Biochemist: The target is a DUF1330 domain-containing protein from Pseudomonadota: MSPPRCYMIIIARLGDRQRFLDGYARAVPPLVEKFGGRYVIRGSGGRFLEGGWCDNPSALVSEWPSKAAALAFWNSPEYAEAKKLREGAGDFQVLLIEAA

The starting binder is a nanobody, numbered sequentially along its chain: EVQLLESGGGEVQPGGSLRLSCAASGFTLKYDDMSWYRQAPGKQREWVSIILGNGNIKYAESVKGRFTISRDNAKNTLYLQMSSLRAEDTAVYYCARSTWGGGDKYSEENVDHWGQGTLVTVKP

Folding the sequences together gives this model.
């Protein structure tokens, strides 16, 4: 049986947009590709219709062939280093969820 | 250092074709959203086309069906194939990089690097 697809959803309030763009946003896409993922949404200028904690949130949604693949990426030493690049650049909520 | 270098501009007759190239250096363009913009004399710079990192493509209504954006990731180069050119297409054409695909793909505020531009002149 093939495992279900898995989605990693990041909702962000960027404080230092340039730092995020020059750092994390540049470093992470090759790692996503290496670990078998692909981005399906990379967007700014979002809007919470209810319950939001900021104006104009940004969103990153990546799709993974399995939860295991997404967690291999998330727990990798390469991602741990890349993740440091978004320290101080904003506030981030990260959700991992399997498709049905 | 990030650089974008456009080439391929020139003079053409109405109905003619040109292929613009944008050689990227200092980054791997396949992971970014890459755009073409243009600026006619005395006008605001306007969005022409975008190819997203995931391969999705969009065009401004004024060029749809006549222009084709593409990229060659091995050569780190973005292209704009222009056909059925009209006098209204006369402009300086700019290659642009967005690190994030913004929600408003027609807005320059998502562009973090511009090329120097290449002039396309469609003779009257």
């Amino acid at each position: 049986m093939s495992p279900p697809r898995c989605y990693m959803i990041i909702i962000a309030r960027l404080g230092d947009r340039q730092r995020f763009l020059d750092g994390y946003a540049r470093a992470v896409p090759p790692l996503v590709e290496k670990f078998g993922g692909r981005y399906v949404i990379r967007g700014s200028g979002g809007r919470f219709l209810e319950g939001g904690w900021c104006d104009n949130p940004s969103a990153l949604v990546s799709e993974w062939p399995s939860k295991a693949a997404a967690l291999a990426f998330w727990n990798s030493p390469e991602y741990a280093e890349a993740k440091k690049l978004r320290e101080g650049a904003g506030d981030f909520q990260v959700l991992l969820i399997e498709a049905a | 250092e990030v650089q974008l270098l456009e080439s391929g501009g020139g003079e053409v007759q109405p109905g003619g074709s040109l292929r613009l190239s944008c050689a990227a250096s200092g980054f791997t363009l396949k992971y970014d959203d890459m755009s073409w913009y243009r600026q006619a004399p005395g006008k605001q710079r306007e969005w022409v086309s975008i190819i997203l990192g995931n391969g999705n493509i969009k065009y401004a209504e004024s060029v749809k069906g006549r222009f084709t954006i593409s990229r060659d990731n091995a050569k780190n180069t973005l292209y704009l194939q222009m056909s059925s050119l009209r006098a209204e297409d006369t402009a300086v054409y700019y290659c642009a990089r967005s690190t994030w695909g913004g929600g408003d793909k027609y807005s320059e505020e998502n562009v973090d690097h511009w090329g120097q531009g290449t002039l396309v002149t469609v003779k009257p």

Every structure and binding effect we discuss is computed rather than measured.

How would binding shift if the binder took on Y31F and R97Y?

Structural biologist: It is predicted to weaken greatly. Binder Y31, in CDR1, rests against target P29, P30 and E33, and hydrogen-bonds to E33 through a hydroxyl that phenylalanine lacks. Binder R97, in CDR3, lies near target R26. This candidate has no reliable bound structure, and either change could be responsible.

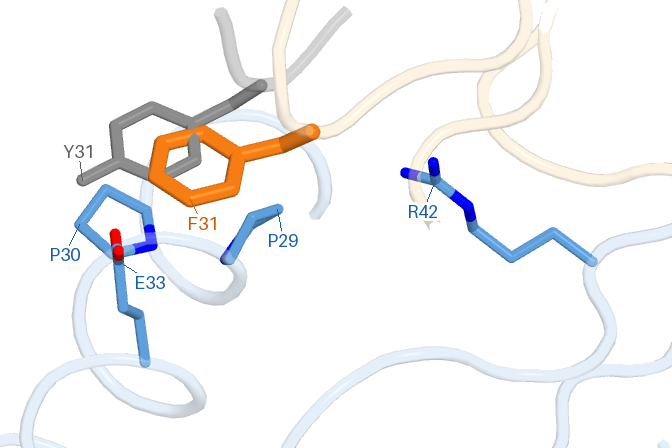
Y31F near target P29, P30, E33 and R42, with the old side chain gray, the new one orange and target residues blue. Only one of the repeated predictions is pictured each time, with dashes for its possible hydrogen bonds; the text follows the consensus of the predictions, so the two can differ.

Biochemist: Would you call N54L beneficial, detrimental or neutral?

Structural biologist: Neutral in the predictions, so the starting design stays. In CDR2, asparagine grazes target Y39 and V40, whereas the more hydrophobic leucine settles against Y39. Binder D112 also gains a salt bridge to target R26, but the added contacts bring no evident advantage.

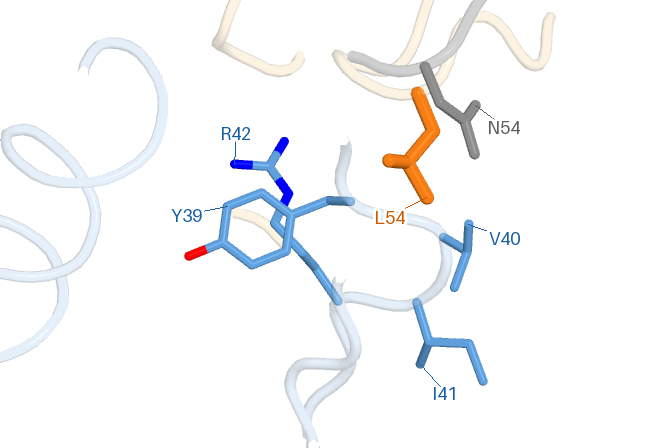
N54L beside target Y39, V40, I41 and R42.

Biochemist: Does the candidate with D32F and T99S hold the target more tightly?

Structural biologist: Seemingly not; its predicted grip loosens sharply. Phenylalanine cannot keep the salt bridge from CDR1's D32 to target R26, and serine trims a methyl group from CDR3's T99, which touches target L21. No dependable binding mode emerges, and the two effects cannot be separated.

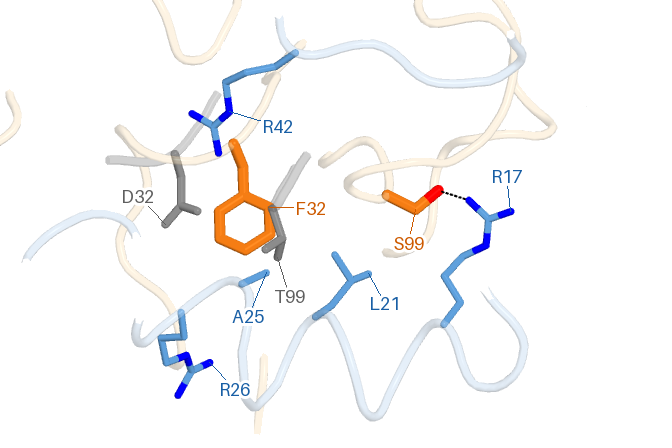
D32F and T99S with target R17, L21, A25, R26 and R42.

Biochemist: What would Y31W with D33K do to binding?

Structural biologist: It is expected to fall steeply. Tryptophan brings a larger ring without the hydroxyl that bonds to target E33, while lysine reverses the charge of CDR1's D33, a salt-bridge partner of target R42. Either might explain why the binder's placement becomes uncertain.

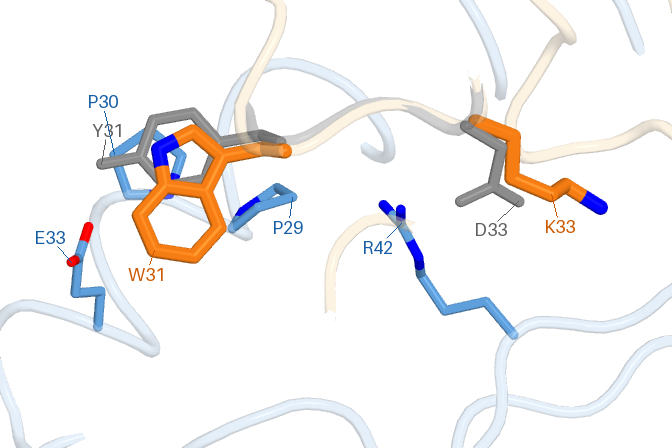
Y31W and D33K overlaid on the earlier pose, with target P29, P30, E33 and R42.

Biochemist: Which label suits D33R alone: beneficial, detrimental or neutral?

Structural biologist: Strongly detrimental, by prediction. The acid that pairs with target R42 becomes another positive charge, and no convincing complex results. Trading attraction for repulsion is the likely cause, and could apply to lysine here too.

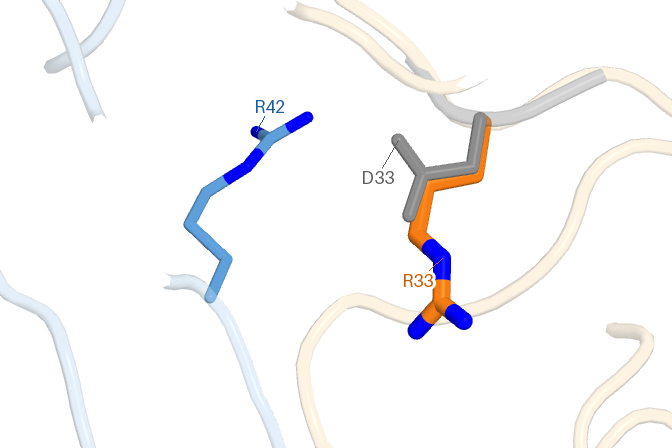
D33R overlaid on the earlier pose, with target R42.

Biochemist: Does the W100F candidate hold on more tightly?

Structural biologist: Apparently not; its modelled hold is far weaker. W100, in CDR3, nestles among target F20, L21, R42, G43, S58, A59 and L60. With phenylalanine, the binder cannot be placed reliably. I infer that the smaller ring cannot fill this largely hydrophobic patch.

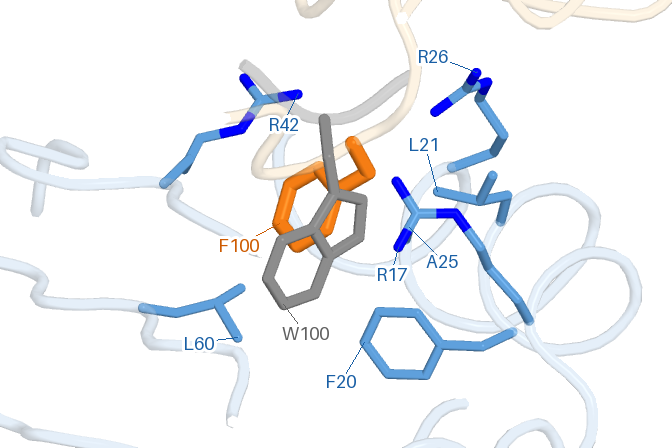
W100F among target F20, L21, R42 and L60.

Biochemist: How would binding respond to R97Q?

Structural biologist: It would likely weaken, according to the prediction. Binder R97 sits close to target R26, so removing one positive charge might be expected to ease repulsion. Yet the bound arrangement becomes uncertain with glutamine, and the contacts do not explain why.

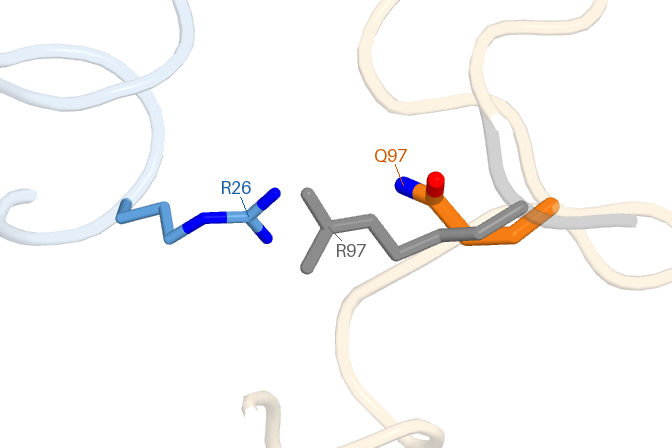
R97Q near target R26.

Biochemist: How would you classify T99K with W100F?

Structural biologist: As highly detrimental to predicted binding. Lysine puts a long, positive side chain where threonine meets target L21, and the binder's large ring at 100 shrinks again, leaving no trustworthy pose. W100F alone is already very damaging, so this says little about lysine.

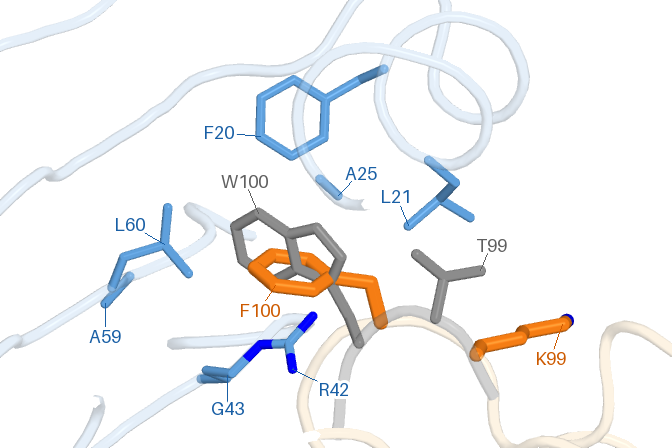
T99K and W100F with target F20, L21, R42 and L60.

Biochemist: Does W100T give a firmer grip?

Structural biologist: Seemingly not; the computed grip is much looser. Small, polar threonine offers little of tryptophan's surface to target F20, L21 and L60, and its own contacts are unresolved. As with phenylalanine, lost bulk is a plausible reason.

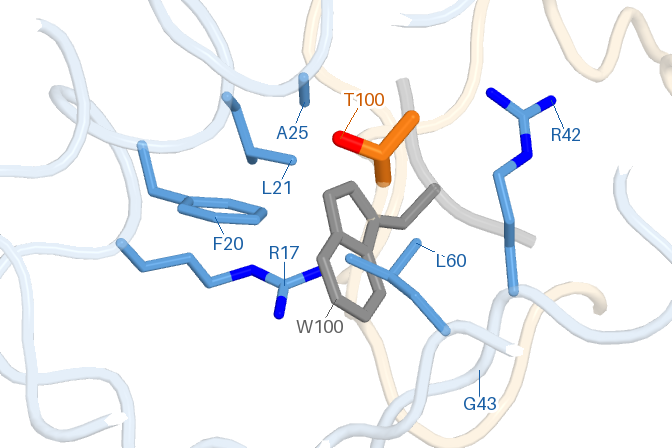
W100T overlaid on the earlier pose, with target F20, L21, R42 and L60.

Biochemist: How would binding shift with I57T and G101L?

Structural biologist: It is predicted to stay about the same, so neither change is kept. Position 57, in CDR2, makes no lasting target contact either way. In CDR3, G101 shares a backbone hydrogen bond with target G43; leucine instead touches target L14, L21 and S44, with backbone hydrogen bonds to R17 and S44. Binder W100 loses contact with target L21 and S58, which may offset those gains.

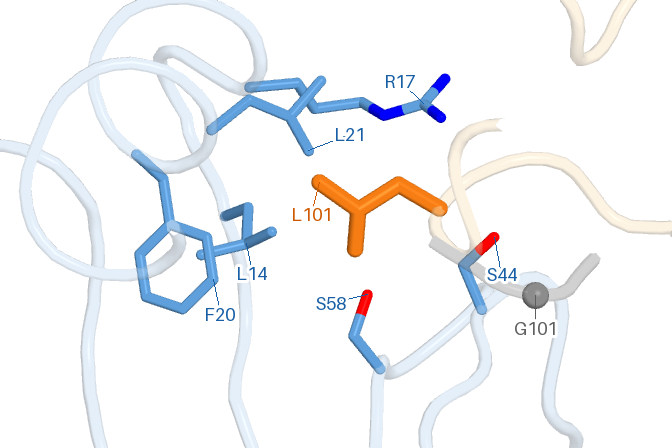
G101L with target L14, R17, L21 and S44, the old binder overlaid on the new pose.

Biochemist: Is Y31H with D33E beneficial, detrimental or neutral?

Structural biologist: Severely detrimental, as modelled. Histidine offers target P29 and P30 a smaller, more polar ring, while glutamate keeps the charge facing target R42 but lengthens its reach. Geometry may matter at either position, but with paired changes and no clear pose I cannot say which.

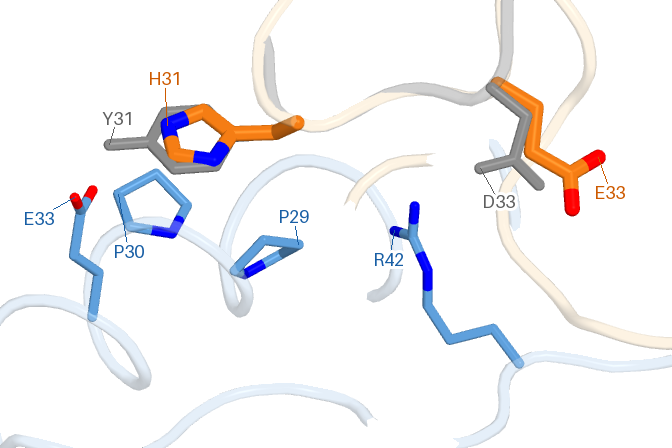
Y31H and D33E overlaid on the earlier pose, with target P29, P30, E33 and R42.

Biochemist: Does the G53F candidate bind more tightly?

Structural biologist: Seemingly yes; predicted binding improves, making this the best design so far. Glycine in CDR2 only brushes target R42, whereas phenylalanine lies against both Y39 and R42. An aromatic ring suits the flat faces of tyrosine and arginine, and probably covers surface that glycine leaves open.

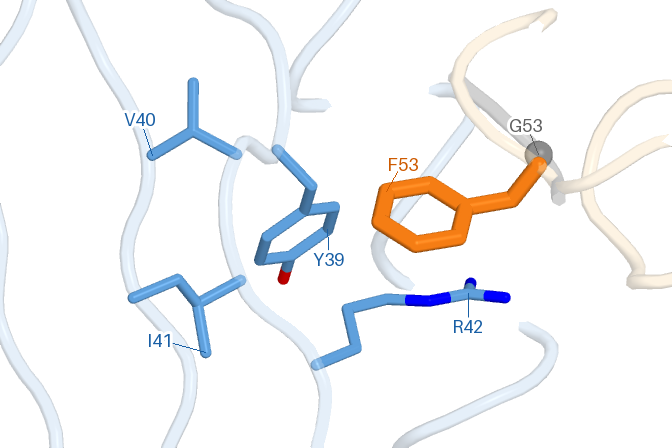
G53F beside target Y39, V40, I41 and R42.

Biochemist: With G53F carried forward, what would G101L and G102N do to binding?

Structural biologist: It is expected to strengthen, and both join the best design so far. In this background, binder G101 only skims the target. Leucine reaches target L14, R17, F20 and L21 and makes a backbone hydrogen bond to R17. Next door, binder N102 loses glycine's backbone bond to target S44 and finds no steady partner. Hydrophobic burial may help, but leucine is never changed alone and its earlier pairing is neutral, so the credit stays with the pair.

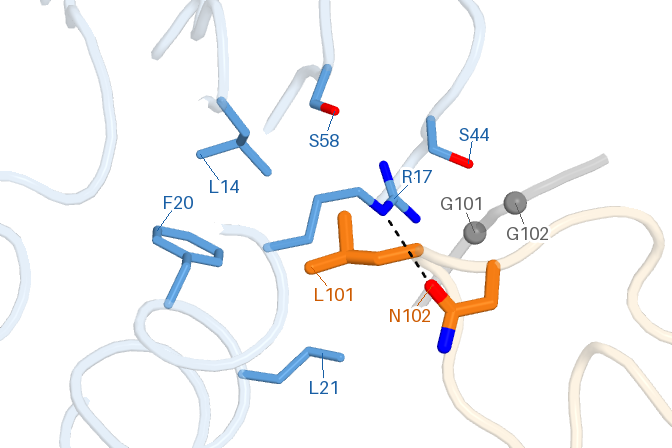
G101L and G102N with target L14, R17, F20, L21 and S44, the old binder overlaid on the new pose.

Biochemist: Which label fits R97Q in this background?

Structural biologist: Detrimental, the prediction says, so arginine stays. Glutamine removes the like charge near target R26 but makes no stable contact. Binder T99 gains a backbone hydrogen bond to target R42, and binder W100 meets target S58, while binder L101 loses its contacts with target L14 and R17. Arginine might help shape CDR3, though that is an inference.

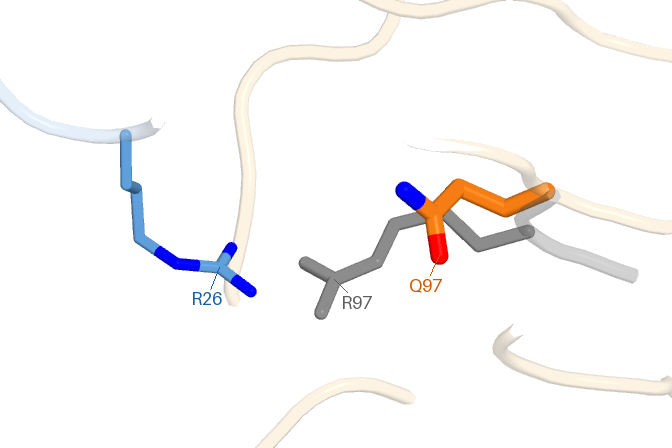
R97Q with target R26.

Biochemist: Does F53E tighten the binder's hold?

Structural biologist: Apparently not; the computed hold loosens, and phenylalanine stays. Glutamate still leans on target R42 but gives up Y39. Binder K105 gains a hydrogen bond to the backbone of target R42, and binder L101 loses target L14. Even beside an arginine, a negative charge seems a poor substitute for the ring.

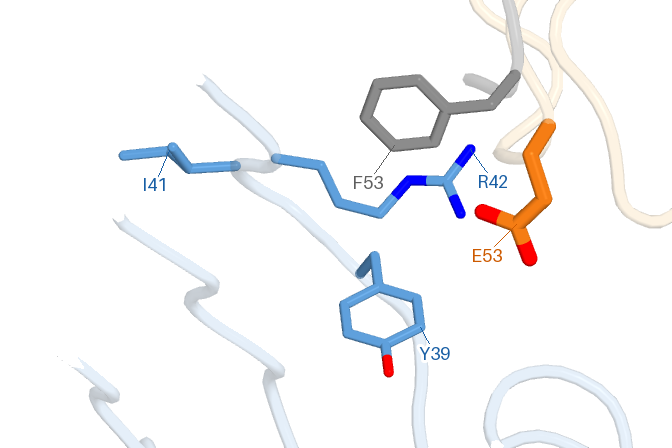
F53E beside target Y39, I41 and R42.

Biochemist: How would binding move with F53D and W100E?

Structural biologist: It is predicted to drop sharply. The binder loses the ring against target Y39 and R42, along with the tryptophan against target F20, R42, G43 and L60, and no credible pose remains. Acids are costly to bury and probably replace that packing poorly, though their separate effects are unknown.

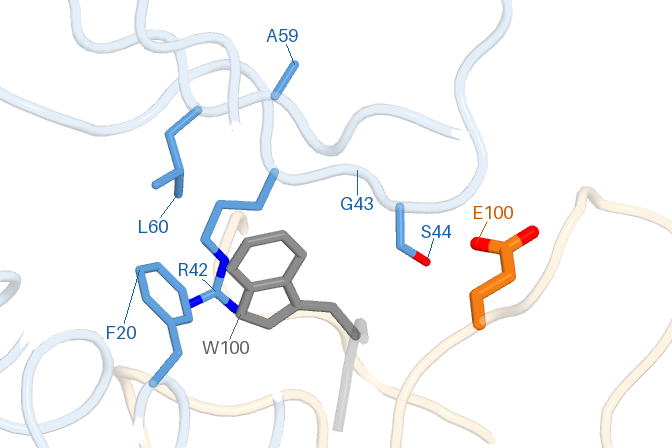
W100E overlaid on the earlier pose, with target F20, R42, G43 and L60.

Biochemist: Would you call T99D beneficial, detrimental or neutral?

Structural biologist: Beneficial in the predictions, so it is kept. Threonine's contact with target L21 gives way to a salt bridge from aspartate to target R17. Binder W100 gains target A25, P29 and Y39, while binder L101 stops resting on target L14 and R17. The charge pairing plausibly helps, perhaps along with the resettled loop.

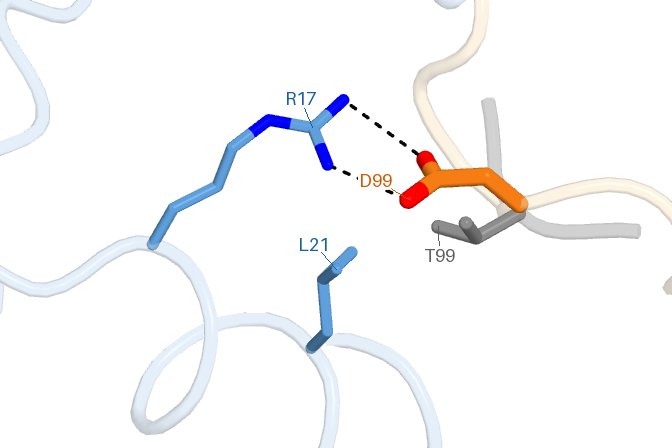
T99D near target R17 and L21.

Biochemist: Which design comes out best overall?

Structural biologist: The one carrying G53F, T99D, G101L and G102N, which is predicted to bind far better than the start and has a confidently modelled interface: EVQLLESGGGEVQPGGSLRLSCAASGFTLKYDDMSWYRQAPGKQREWVSIILFNGNIKYAESVKGRFTISRDNAKNTLYLQMSSLRAEDTAVYYCARSDWLNGDKYSEENVDHWGQGTLVTVKP

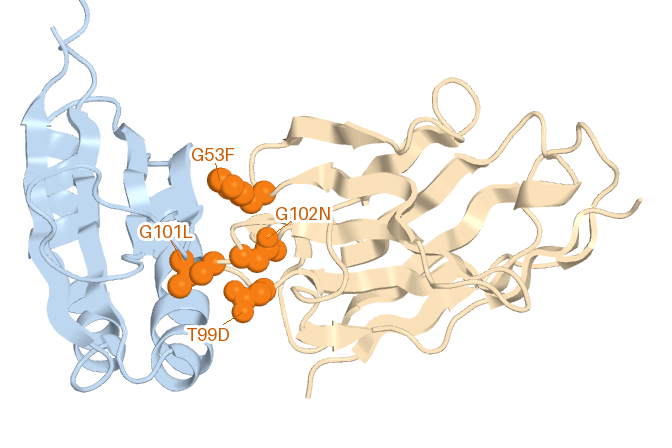
The whole final complex, with the target pale blue, the binder pale orange and side chains that differ from the start as orange spheres.

Biochemist: What does this target want from a binder?

Structural biologist: The predictions favor hydrophobic packing supported by acids that meet the target's arginines. Binder D32, D33 and D99 pair with target R26, R42 and R17, respectively. Target E33 takes a salt bridge from binder K30 and a hydrogen bond from binder Y31, whose ring lies against target P29 and P30.

For packing, they favor tryptophan at binder position 100, against target F20, A25, P29, Y39, R42 and L60, and an aromatic ring at 53, against target Y39 and R42. Leucine at 101 covers target F20, L21 and G43, though its advantage appears only alongside N102 in a binder carrying F53.

They argue against shrinking binder W100, placing a positive charge at 33 or an acid at 53, and swapping R97 for glutamine, despite its like-charged neighbor. Binder Y31 and D32 also look worth keeping, although that evidence comes only from paired changes.